The target was a PD-(D/E)XK nuclease domain-containing protein from Succinivibrio: MMQLRLQLSSSFDNKTACILELKKTENLEDCYDAAQAATKQIIQKNYAAKFISRRYKKVYGIGIGFAQKSCEIVSLGNLVEDSVNK

The starting binder was an antibody Fv: VH: QVQLPESGPRLVKPSETLSLTCSVSGESVSNSLYSWTWIRQHPGKGLEWIGNIYHSGKTDYSPSLKTRLTISIDTSKNQFYLRLNSATAADTAVYYCARQRLWYSGRGTPYIGTDVWGQGTTVTVSS VL: DIVMTQSPLSLPVTPGEPASISCRSSQSVRNGKALDFLDWYLQKPGQSPQLLIYLDDIRASGVPDRFSGSGSGTYFTLKISRVEAEDVGVYYCMQGLQLPATFGQGTKVEIK

A model of the two together, with the target as the first chain:
Amino acid sequence: MMQLRLQLSSSFDNKTACILELKKTENLEDCYDAAQAATKQIIQKNYAAKFISRRYKKVYGIGIGFAQKSCEIVSLGNLVEDSVNK
Amino acid sequence: QVQLPESGPRLVKPSETLSLTCSVSGESVSNSLYSWTWIRQHPGKGLEWIGNIYHSGKTDYSPSLKTRLTISIDTSKNQFYLRLNSATAADTAVYYCARQRLWYSGRGTPYIGTDVWGQGTTVTVSS
Amino acid sequence: DIVMTQSPLSLPVTPGEPASISCRSSQSVRNGKALDFLDWYLQKPGQSPQLLIYLDDIRASGVPDRFSGSGSGTYFTLKISRVEAEDVGVYYCMQGLQLPATFGQGTKVEIK
């Protein structure tokens, strides 16, 4: 299974980041499970941590499983609680 | 910091309606990442999921309570509510409001954790 | 409804020793091939429940690494590698895969 991780930040104030975890599968019927596994990996590996430490307000996590020209997508939404204070 | 204090009468007479309010601070009840949830705990017993409401206003109810249960939301006050009609002594419990994270943002089950809970409020149903 | 059954129901512990709690579900709490929608909660005396573990094995924010979860499908284990005095309370498993969400009956952990 090929893996690709993209970490994109796009905001005029560096307030928003997107983390995409992509997993390629050979079979179309496995795309959903690959998307779920990719999405769990985003949480489990804490890929959002560097953006949180940089005070991003919005950090989106998106898992993508794909085969050929087809894909399945699972979105976690914003991984950051709106509080940098304690 | 997200907080979910519960409020409402602590004593309810049998056959009357049990009504509780959850006041949410530090987060909007319109956030599509979560469902807004009621959970109760009977004296000396474990936890029971009662039901929830989504940002859309859609609800899910425990089958055992569904005929008596209404959960509602007021986004302008950032609150959600529990109404349980025809109360009996069996409804005596500590009631918690909570939020449950959705695996599929903006959708129903599955849930991936109940990460914030209110402090709980004890409701006694007695004559 | 998916019935969640915990064992043991009472677990006296000595601080510094390991502890283990099991949870069985009457149906699989797995969605797909890899995701188990199983949470663990701790309710300390006089407090609201707090999330410890979700998705079987992911610790919630701020939860010490002496807590770990494992299992698959219908059988799950919470382990505490070295019990501390503040770990006393009632532990619950919960499944979030199907409505109604359901909890185990609880495991009371207390100091011997």
């Amino acid at each position: 299974m090929m893996q690709l991780r993209l970490q994109l930040s796009s905001s005029f104030d560096n307030k928003t980041a997107c983390i995409l975890e992509l997993k390629k599968t050979e079979n179309l019927e496995d795309c959903y499970d690959a998307a779920q596994a990719a999405t769990k990996q985003i949480i489990q590996k804490n890929y959002a941590a560097k953006f949180i430490s940089r005070r991003y307000k919005k950090v989106y996590g998106i898992g993508i499983g794909f085969a050929q020209k087809s894909c399945e997508i699972v979105s976690l939404g914003n991984l950051v609680e709106d509080s940098v204070n304690k | 910091q997200v907080q979910l204090p519960e409020s409402g009468p602590r004593l309810v007479k049998p056959s009357e309606t049990l009504s509780l309010t959850c006041s949410v601070s530090g987060e909007s009840v319109s956030n599509s990442l979560y469902s807004w949830t009621w959970i109760r705990q009977h004296p000396g017993k474990g936890l029971e999921w009662i039901g929830n409401i989504y940002h859309s206003g859609k609800t899910d109810y425990s089958p055992s309570l569904k005929t008596r249960l209404t959960i509602s939301i007021d986004t302008s006050k950032n609150q959600f509510y529990l109404r349980l009609n025809s109360a009996t002594a069996a409804d005596t419990a500590v009631y918690y409001c909570a939020r449950q994270r959705l695996w599929y943002s903006g959708r129903g089950t599955p849930y991936i954790g109940t990460d914030v809970w209110g402090q709980g409020t004890t409701v006694t149903v007695s004559s | 409804d998916i019935v969640m059954t915990q064992s043991p129901l009472s677990l006296p512990v000595t601080p510094g020793e390991p502890a283990s709690i099991s949870c069985r579900s009457s149906q699989s709490v797995r969605n797909g091939k890899a995701l188990d929608f199983l949470d663990w909660y701790l309710q300390k005396p006089g407090q609201s429940p707090q999330l410890l573990i979700y998705l079987d094995d992911i610790r919630a924010s701020g939860v010490p690494d002496r807590f770990s979860g494992s299992g698959s499908g219908t059988y799950f284990t919470l382990k505490i590698s070295r019990v501390e005095a503040e770990d006393v309370g009632v532990y619950y498993c919960m499944q979030g895969l199907q409505l109604p969400a359901t909890f185990g009956q609880g495991t009371k952990v207390e100091i011997k």

Nothing was measured in a laboratory; all structures and effects on binding were a model's predictions. We will mark the antibody's heavy and light chains H: and L: and leave target residues unprefixed, numbering each chain sequentially.

The site had two sides. The light chain lay against a helical face carrying Gln36, Lys40 and Ile43, while the heavy chain covered the strand around Val74 and Leu76 and the following loop, out to Glu81. H:Trp103, in CDR-H3, touched both helix and strand.

## Mutant 1: H:Arg101

H:Arg101Leu ranked worse than the starting design. This CDR-H3 arginine had hydrogen-bonded to the backbone of Leu76, and with leucine the model could not place the antibody reliably. Leucine's side chain has no hydrogen-bond donor, which may explain the loss.

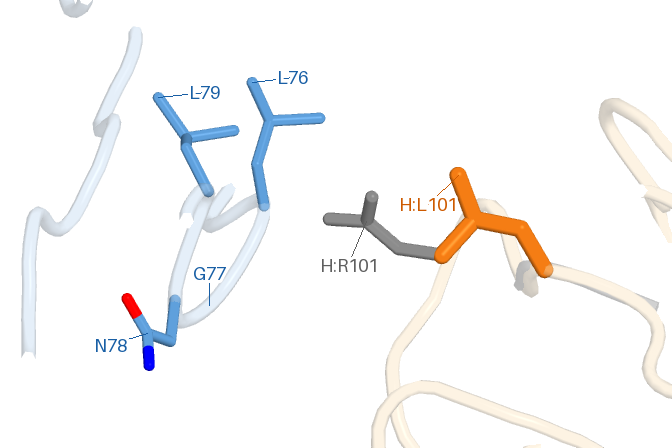
H:Arg101Leu is overlaid on the earlier pose near Leu76 and Asn78, with the old side chain gray, the new one orange and target residues blue. The close-ups each come from a single predicted structure, whose polar contacts are dashed; the text follows the consensus of the predictions, so the two can differ.

## Mutant 2: H-bonding side chains by the helix

L:Tyr54His/L:Asp57Thr scored below the start. The framework tyrosine had rested against Ile43, and the CDR-L2 aspartate had formed a salt bridge with Lys40. No trustworthy pose emerged, and either the smaller ring or the missing charge could have been responsible.

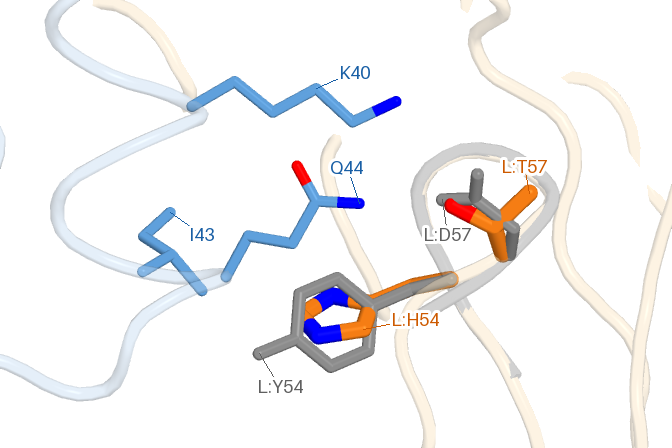
L:Tyr54His/L:Asp57Thr is overlaid on the earlier pose beside Lys40, Ile43 and Gln44.

## Mutant 3: H:Arg99 and L:Leu35

H:Arg99Leu/L:Leu35Gly was predicted to be damaging. It removed both a CDR-H3 salt bridge to Glu81 and a CDR-L1 side chain lying against Gln36 and Lys40. The docking became uncertain, and the two effects could not be separated.

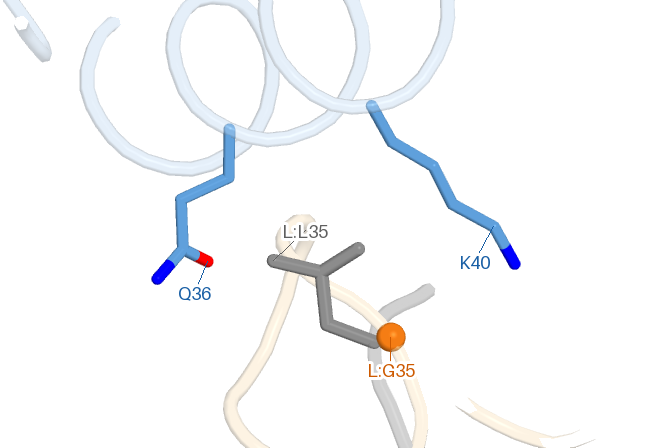
L:Leu35Gly is overlaid on the earlier pose beside Gln36 and Lys40.

## Mutant 4: L:Tyr54

L:Tyr54Ala also ranked worse than the start. Alanine removed the ring that had covered Ile43, and the model settled on no clear arrangement. This framework position probably needed a large side chain to reach that hydrophobic spot.

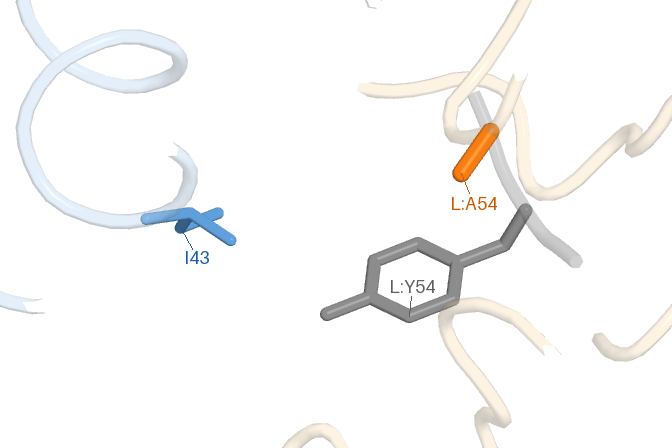
L:Tyr54Ala is shown with Ile43.

## Mutant 5: L:Asp57

With L:Asp57Val, the modelled interface deteriorated. Valine is close to aspartate in size but cannot form its salt bridge with Lys40, and no dependable pose was found. This single substitution suggested that the charge pair mattered.

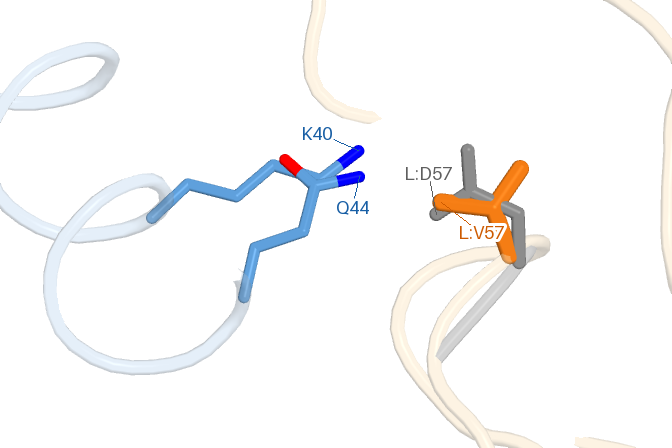
L:Asp57Val is overlaid on the earlier pose near Lys40 and Gln44.

## Mutant 6: H:Gly113

H:Gly113Tyr scored above the start and became the running best. Neither residue made a steady contact with the target, so contacts did not explain the gain. Replacing a flexible glycine may have helped shape CDR-H3.

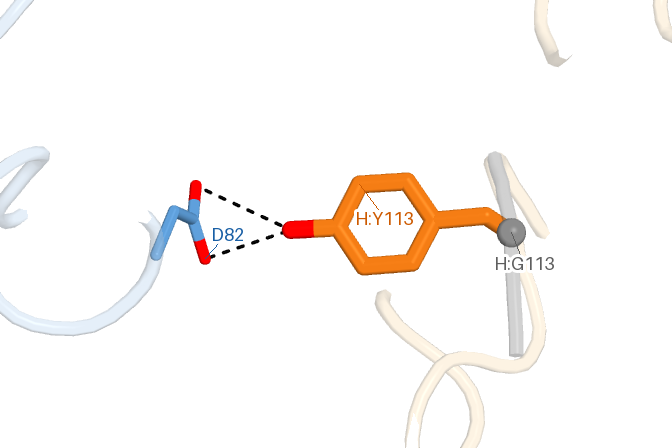
H:Gly113Tyr is shown with Asp82.

## Mutant 7: H:Trp103 and L:Asn31

H:Trp103Phe/L:Asn31Arg ranked far worse than the running best. The tryptophan had hydrogen-bonded to Gln36 while lying against Thr39, Val74 and Leu76, and the CDR-L1 asparagine had hydrogen-bonded to Tyr32 and Gln36. The mutant could not be docked with confidence. Phenylalanine lacks the indole NH and arginine is much longer than asparagine, so either might have disrupted this network.

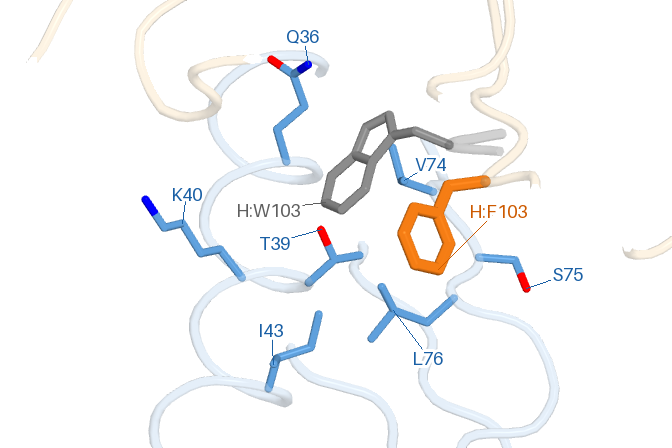
H:Trp103Phe is shown among Gln36, Thr39, Val74 and Leu76.

## Mutant 8: H:Arg107 and H:Tyr113

H:Arg107Lys/H:Tyr113Met scored far below the running best. The CDR-H3 arginine had leaned on Tyr32 and paired with Glu72, whereas the mutant's placement was unresolved. Lysine kept the charge, so the cost may have come from losing the flat guanidinium group, the tyrosine's indirect contribution, or both.

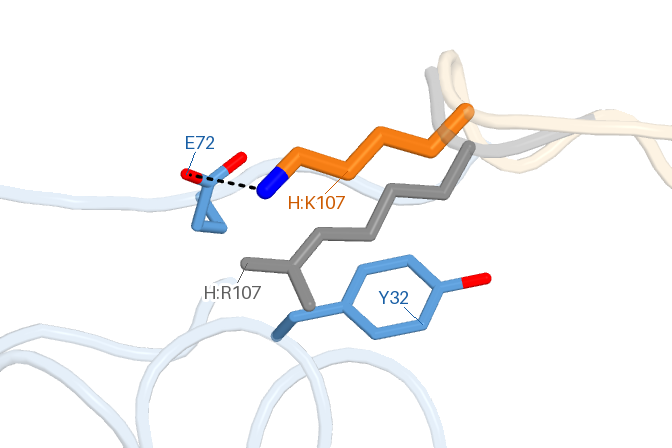
H:Arg107Lys is shown with Tyr32 and Glu72.

## Mutant 9: H:Ser105

H:Ser105Asp, in CDR-H3, was predicted to be damaging. Serine had hydrogen-bonded to Tyr32 and touched both its side of the site and Val74; aspartate gave no reliable pose. In this version of the loop, a larger, charged group was apparently hard to accommodate.

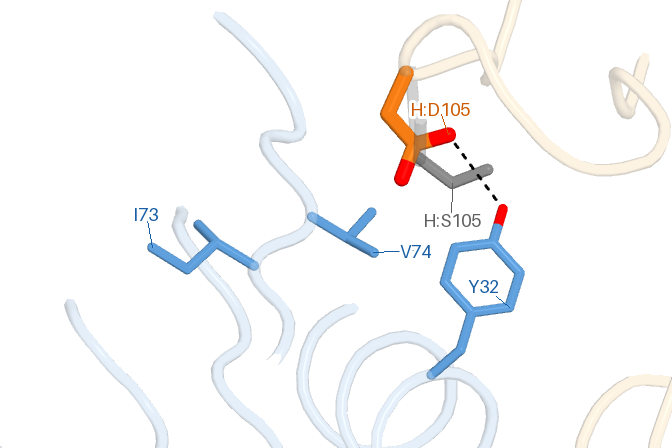
H:Ser105Asp is shown with Tyr32, Ile73 and Val74.

## Mutant 10: H:Tyr113 and L:Ala34

The modelled interface deteriorated with H:Tyr113Arg/L:Ala34Leu. Arginine gained a salt bridge to Asp82, and the CDR-L1 leucine pressed against Asp33 and Ala37, which alanine had only grazed. Other contacts appeared too, but H:Trp103 lost Val74, L:Leu55 lost its packing against Lys40, and L:Asn31 lost its backbone hydrogen bond to Gln36. The new contacts may have displaced more useful ones.

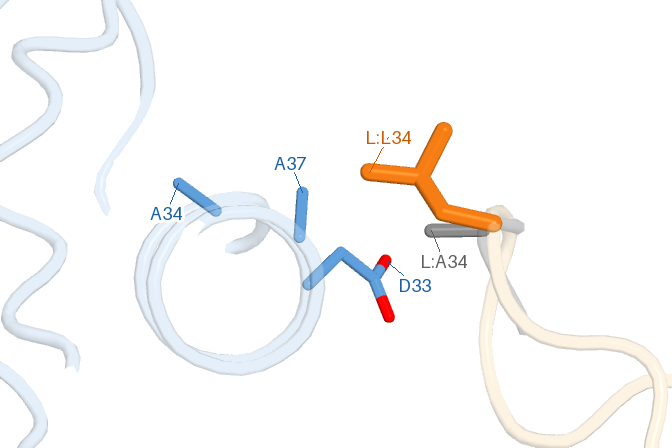
L:Ala34Leu is shown with the target's Asp33, Ala34 and Ala37.

## Mutant 11: H:Leu33 and H:Gly106

H:Leu33Asp/H:Gly106Ser was predicted to be advantageous, and both substitutions joined H:Tyr113 in the running best. In CDR-H1, aspartate kept leucine's contact with Gly77 and added a hydrogen bond to the Asn78 backbone. In CDR-H3, serine hydrogen-bonded to Glu72, where glycine had made no lasting contact. Elsewhere H:Arg101 paired with Glu81, although H:Glu27 came near the like-charged Asp82. Polar anchors at both ends of the strand plausibly helped, but neither was tested alone.

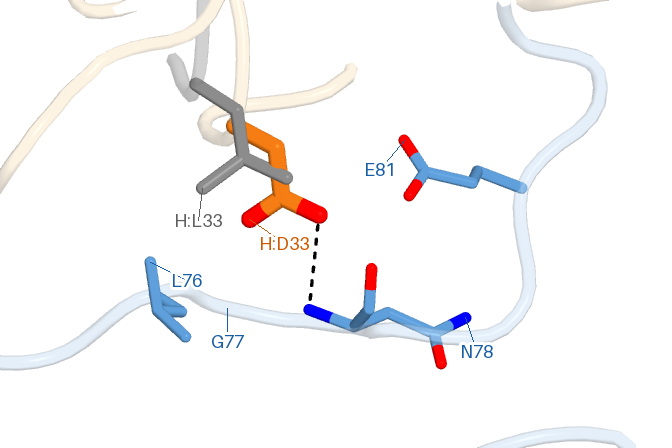
H:Leu33Asp is shown with Leu76, Gly77, Asn78 and Glu81.

## Mutant 12: H:Ser105 and H:Pro110

With H:Ser105Asp/H:Pro110Lys the modelled interface improved, and both substitutions were carried forward. Aspartate kept serine's contacts with Tyr32 and added a hydrogen bond to Gln36. Lysine hydrogen-bonded to Tyr32, where proline had had no steady partner. The close approach of H:Glu27 to Asp82 disappeared, as did the salt bridges from H:Arg101 to Glu81 and H:Arg107 to Glu72.

Recall that H:Ser105Asp alone had ranked worse. The lysine may have balanced its charge, or the substitutions from mutant 11 may have changed its surroundings.

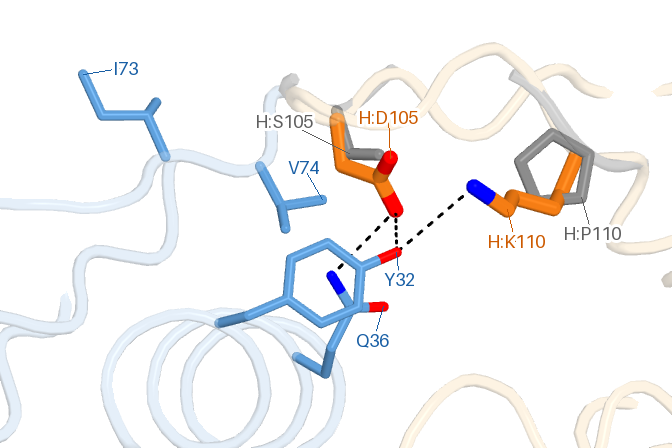
H:Ser105Asp/H:Pro110Lys is shown with Tyr32, Gln36, Ile73 and Val74.

## Mutant 13: H:Asp105 and H:Arg107

H:Asp105Ser/H:Arg107Leu ranked far worse than the new running best. Both original residues had engaged Tyr32. Now the antibody sat differently, with serine brushing Asp82 and Ser83 and leucine against Val84, suggesting that the contacts around Tyr32 had helped set its orientation.

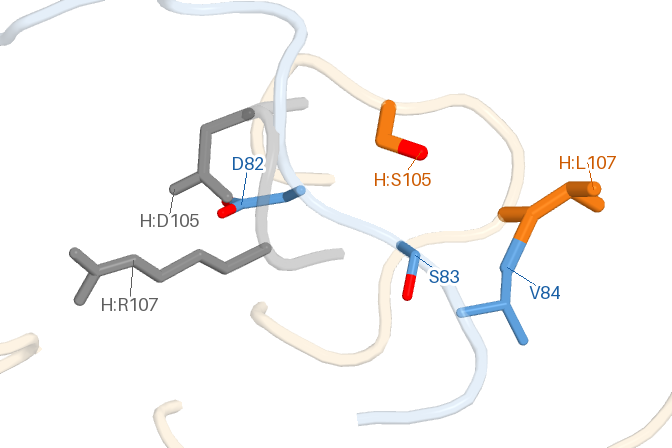
H:Asp105Ser/H:Arg107Leu is shown near Asp82, Ser83 and Val84, with the old binder overlaid on the new pose.

## Mutant 14: H:Thr109 and L:Ala34

H:Thr109Pro/L:Ala34Pro was predicted to be tolerated, ranking about level with the running best, which was retained. Position H:109 had no persistent target contact before or after. The light-chain proline touched Ala37 in place of alanine's partners, Asp33 and Gln36.

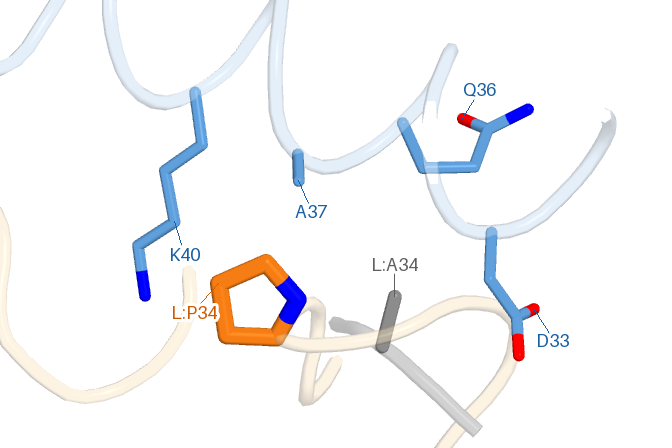
L:Ala34Pro is shown with Asp33, Gln36, Ala37 and Lys40.

## Mutant 15: L:Ala34

L:Ala34Pro alone scored below the running best. It again traded Asp33 and Gln36 for Ala37, apparently a poor exchange. By comparison, H:Thr109Pro seemed to have offset that cost in the previous mutant, though no target contact showed how.

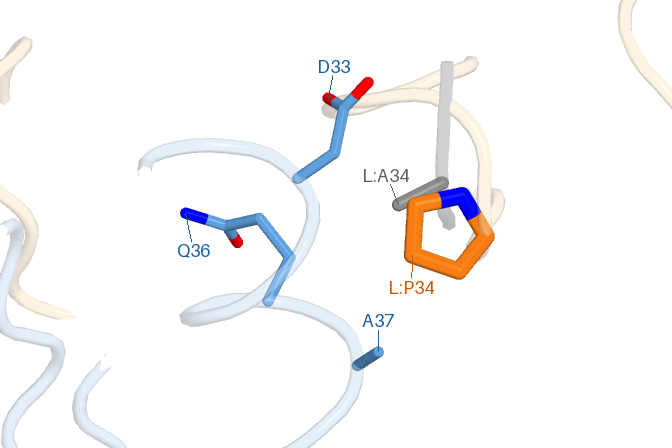
L:Ala34Pro is shown with Asp33, Gln36 and Ala37.

## Mutant 16: H:Tyr104

H:Tyr104Trp left the ranking essentially unchanged and was not kept. Both residues made the same backbone-to-backbone hydrogen bond from CDR-H3 to Ser75. Because that bond did not involve the side chain, the choice between these rings probably mattered little. H:Glu27 also moved against the like-charged Asp82.

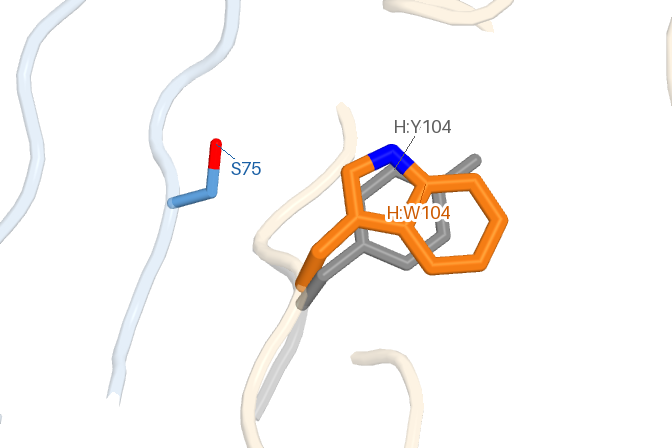
H:Tyr104Trp is shown with Ser75.

## Mutant 17: H:Arg107

H:Arg107Pro was predicted to be severely damaging. Arginine had lain against Tyr32; proline found no steady partner, and the antibody adopted another pose. This isolated the position's importance, although lost packing and proline's backbone constraint were both possible causes.

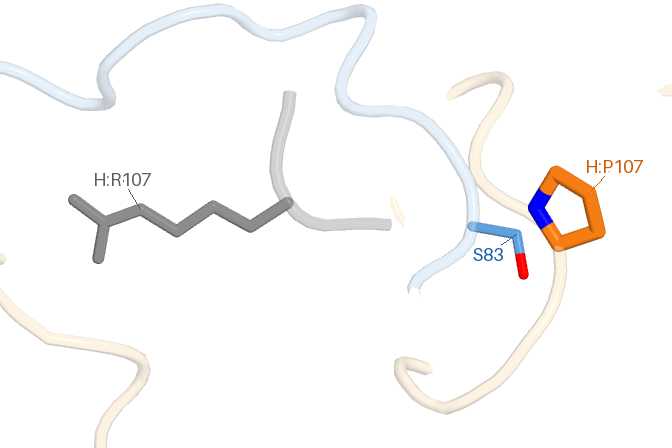
H:Arg107Pro is shown with Ser83, with the old binder overlaid on the new pose.

## Mutant 18: H:Ser106 and L:Asp57

The modelled interface deteriorated sharply with H:Ser106Tyr/L:Asp57Pro. Serine had hydrogen-bonded to Glu72 and aspartate had paired with Lys40, and without them no convincing pose remained. Tyrosine's bulk, the missing charge or proline's rigidity could each have contributed.

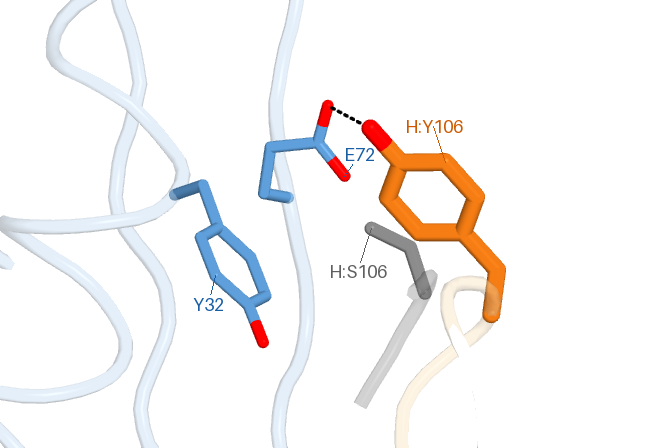
H:Ser106Tyr is shown with Tyr32 and Glu72.

## What the predictions favored

The best design overall was mutant 12: VH: QVQLPESGPRLVKPSETLSLTCSVSGESVSNSDYSWTWIRQHPGKGLEWIGNIYHSGKTDYSPSLKTRLTISIDTSKNQFYLRLNSATAADTAVYYCARQRLWYDSRGTKYIYTDVWGQGTTVTVSS VL: DIVMTQSPLSLPVTPGEPASISCRSSQSVRNGKALDFLDWYLQKPGQSPQLLIYLDDIRASGVPDRFSGSGSGTYFTLKISRVEAEDVGVYYCMQGLQLPATFGQGTKVEIK

It carried H:Leu33Asp/H:Ser105Asp/H:Gly106Ser/H:Pro110Lys/H:Gly113Tyr and an unchanged light chain. It ranked far better than the start, although its interface was predicted with only moderate confidence.

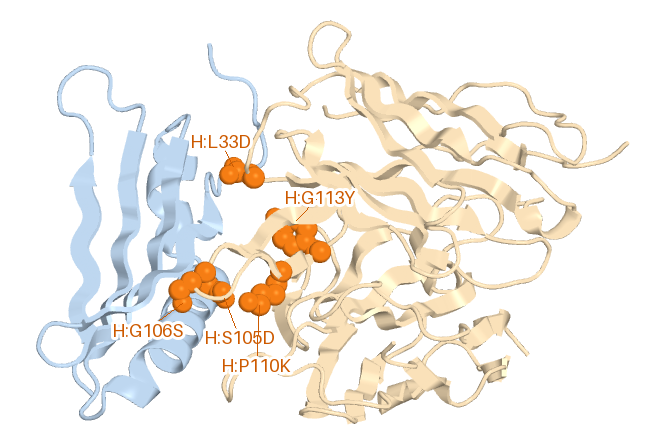
The final complex is shown with the target pale blue, the binder pale orange and side chains that differ from the start as orange spheres.

So what did this target want? At the centre, the predictions favored a large aromatic with a hydrogen-bond donor, H:Trp103, spanning helix and strand. Around Tyr32 and Gln36, they favored hydrogen-bonding side chains at H:Asp105, H:Lys110 and L:Asn31, with H:Arg107 lying against Tyr32. Along the strand, they favored a small polar residue at H:106 facing Glu72, and backbone hydrogen bonds made by H:Asp33, H:Arg101 and either aromatic at H:104. Tyrosine at H:113 helped without steadily touching the target. Several of these preferences rested on paired substitutions and so remained tentative.

On the helix, the predictions favored an acid at L:57 opposite Lys40, tyrosine at L:54 against Ile43 and a small alanine at L:34, with L:Leu35 and L:Ile58 supplying hydrophobic packing. They argued against replacing H:Arg101 or L:Asp57 with hydrophobic residues, trimming L:Tyr54, disturbing H:Arg107, or adding peripheral contacts at the expense of central ones.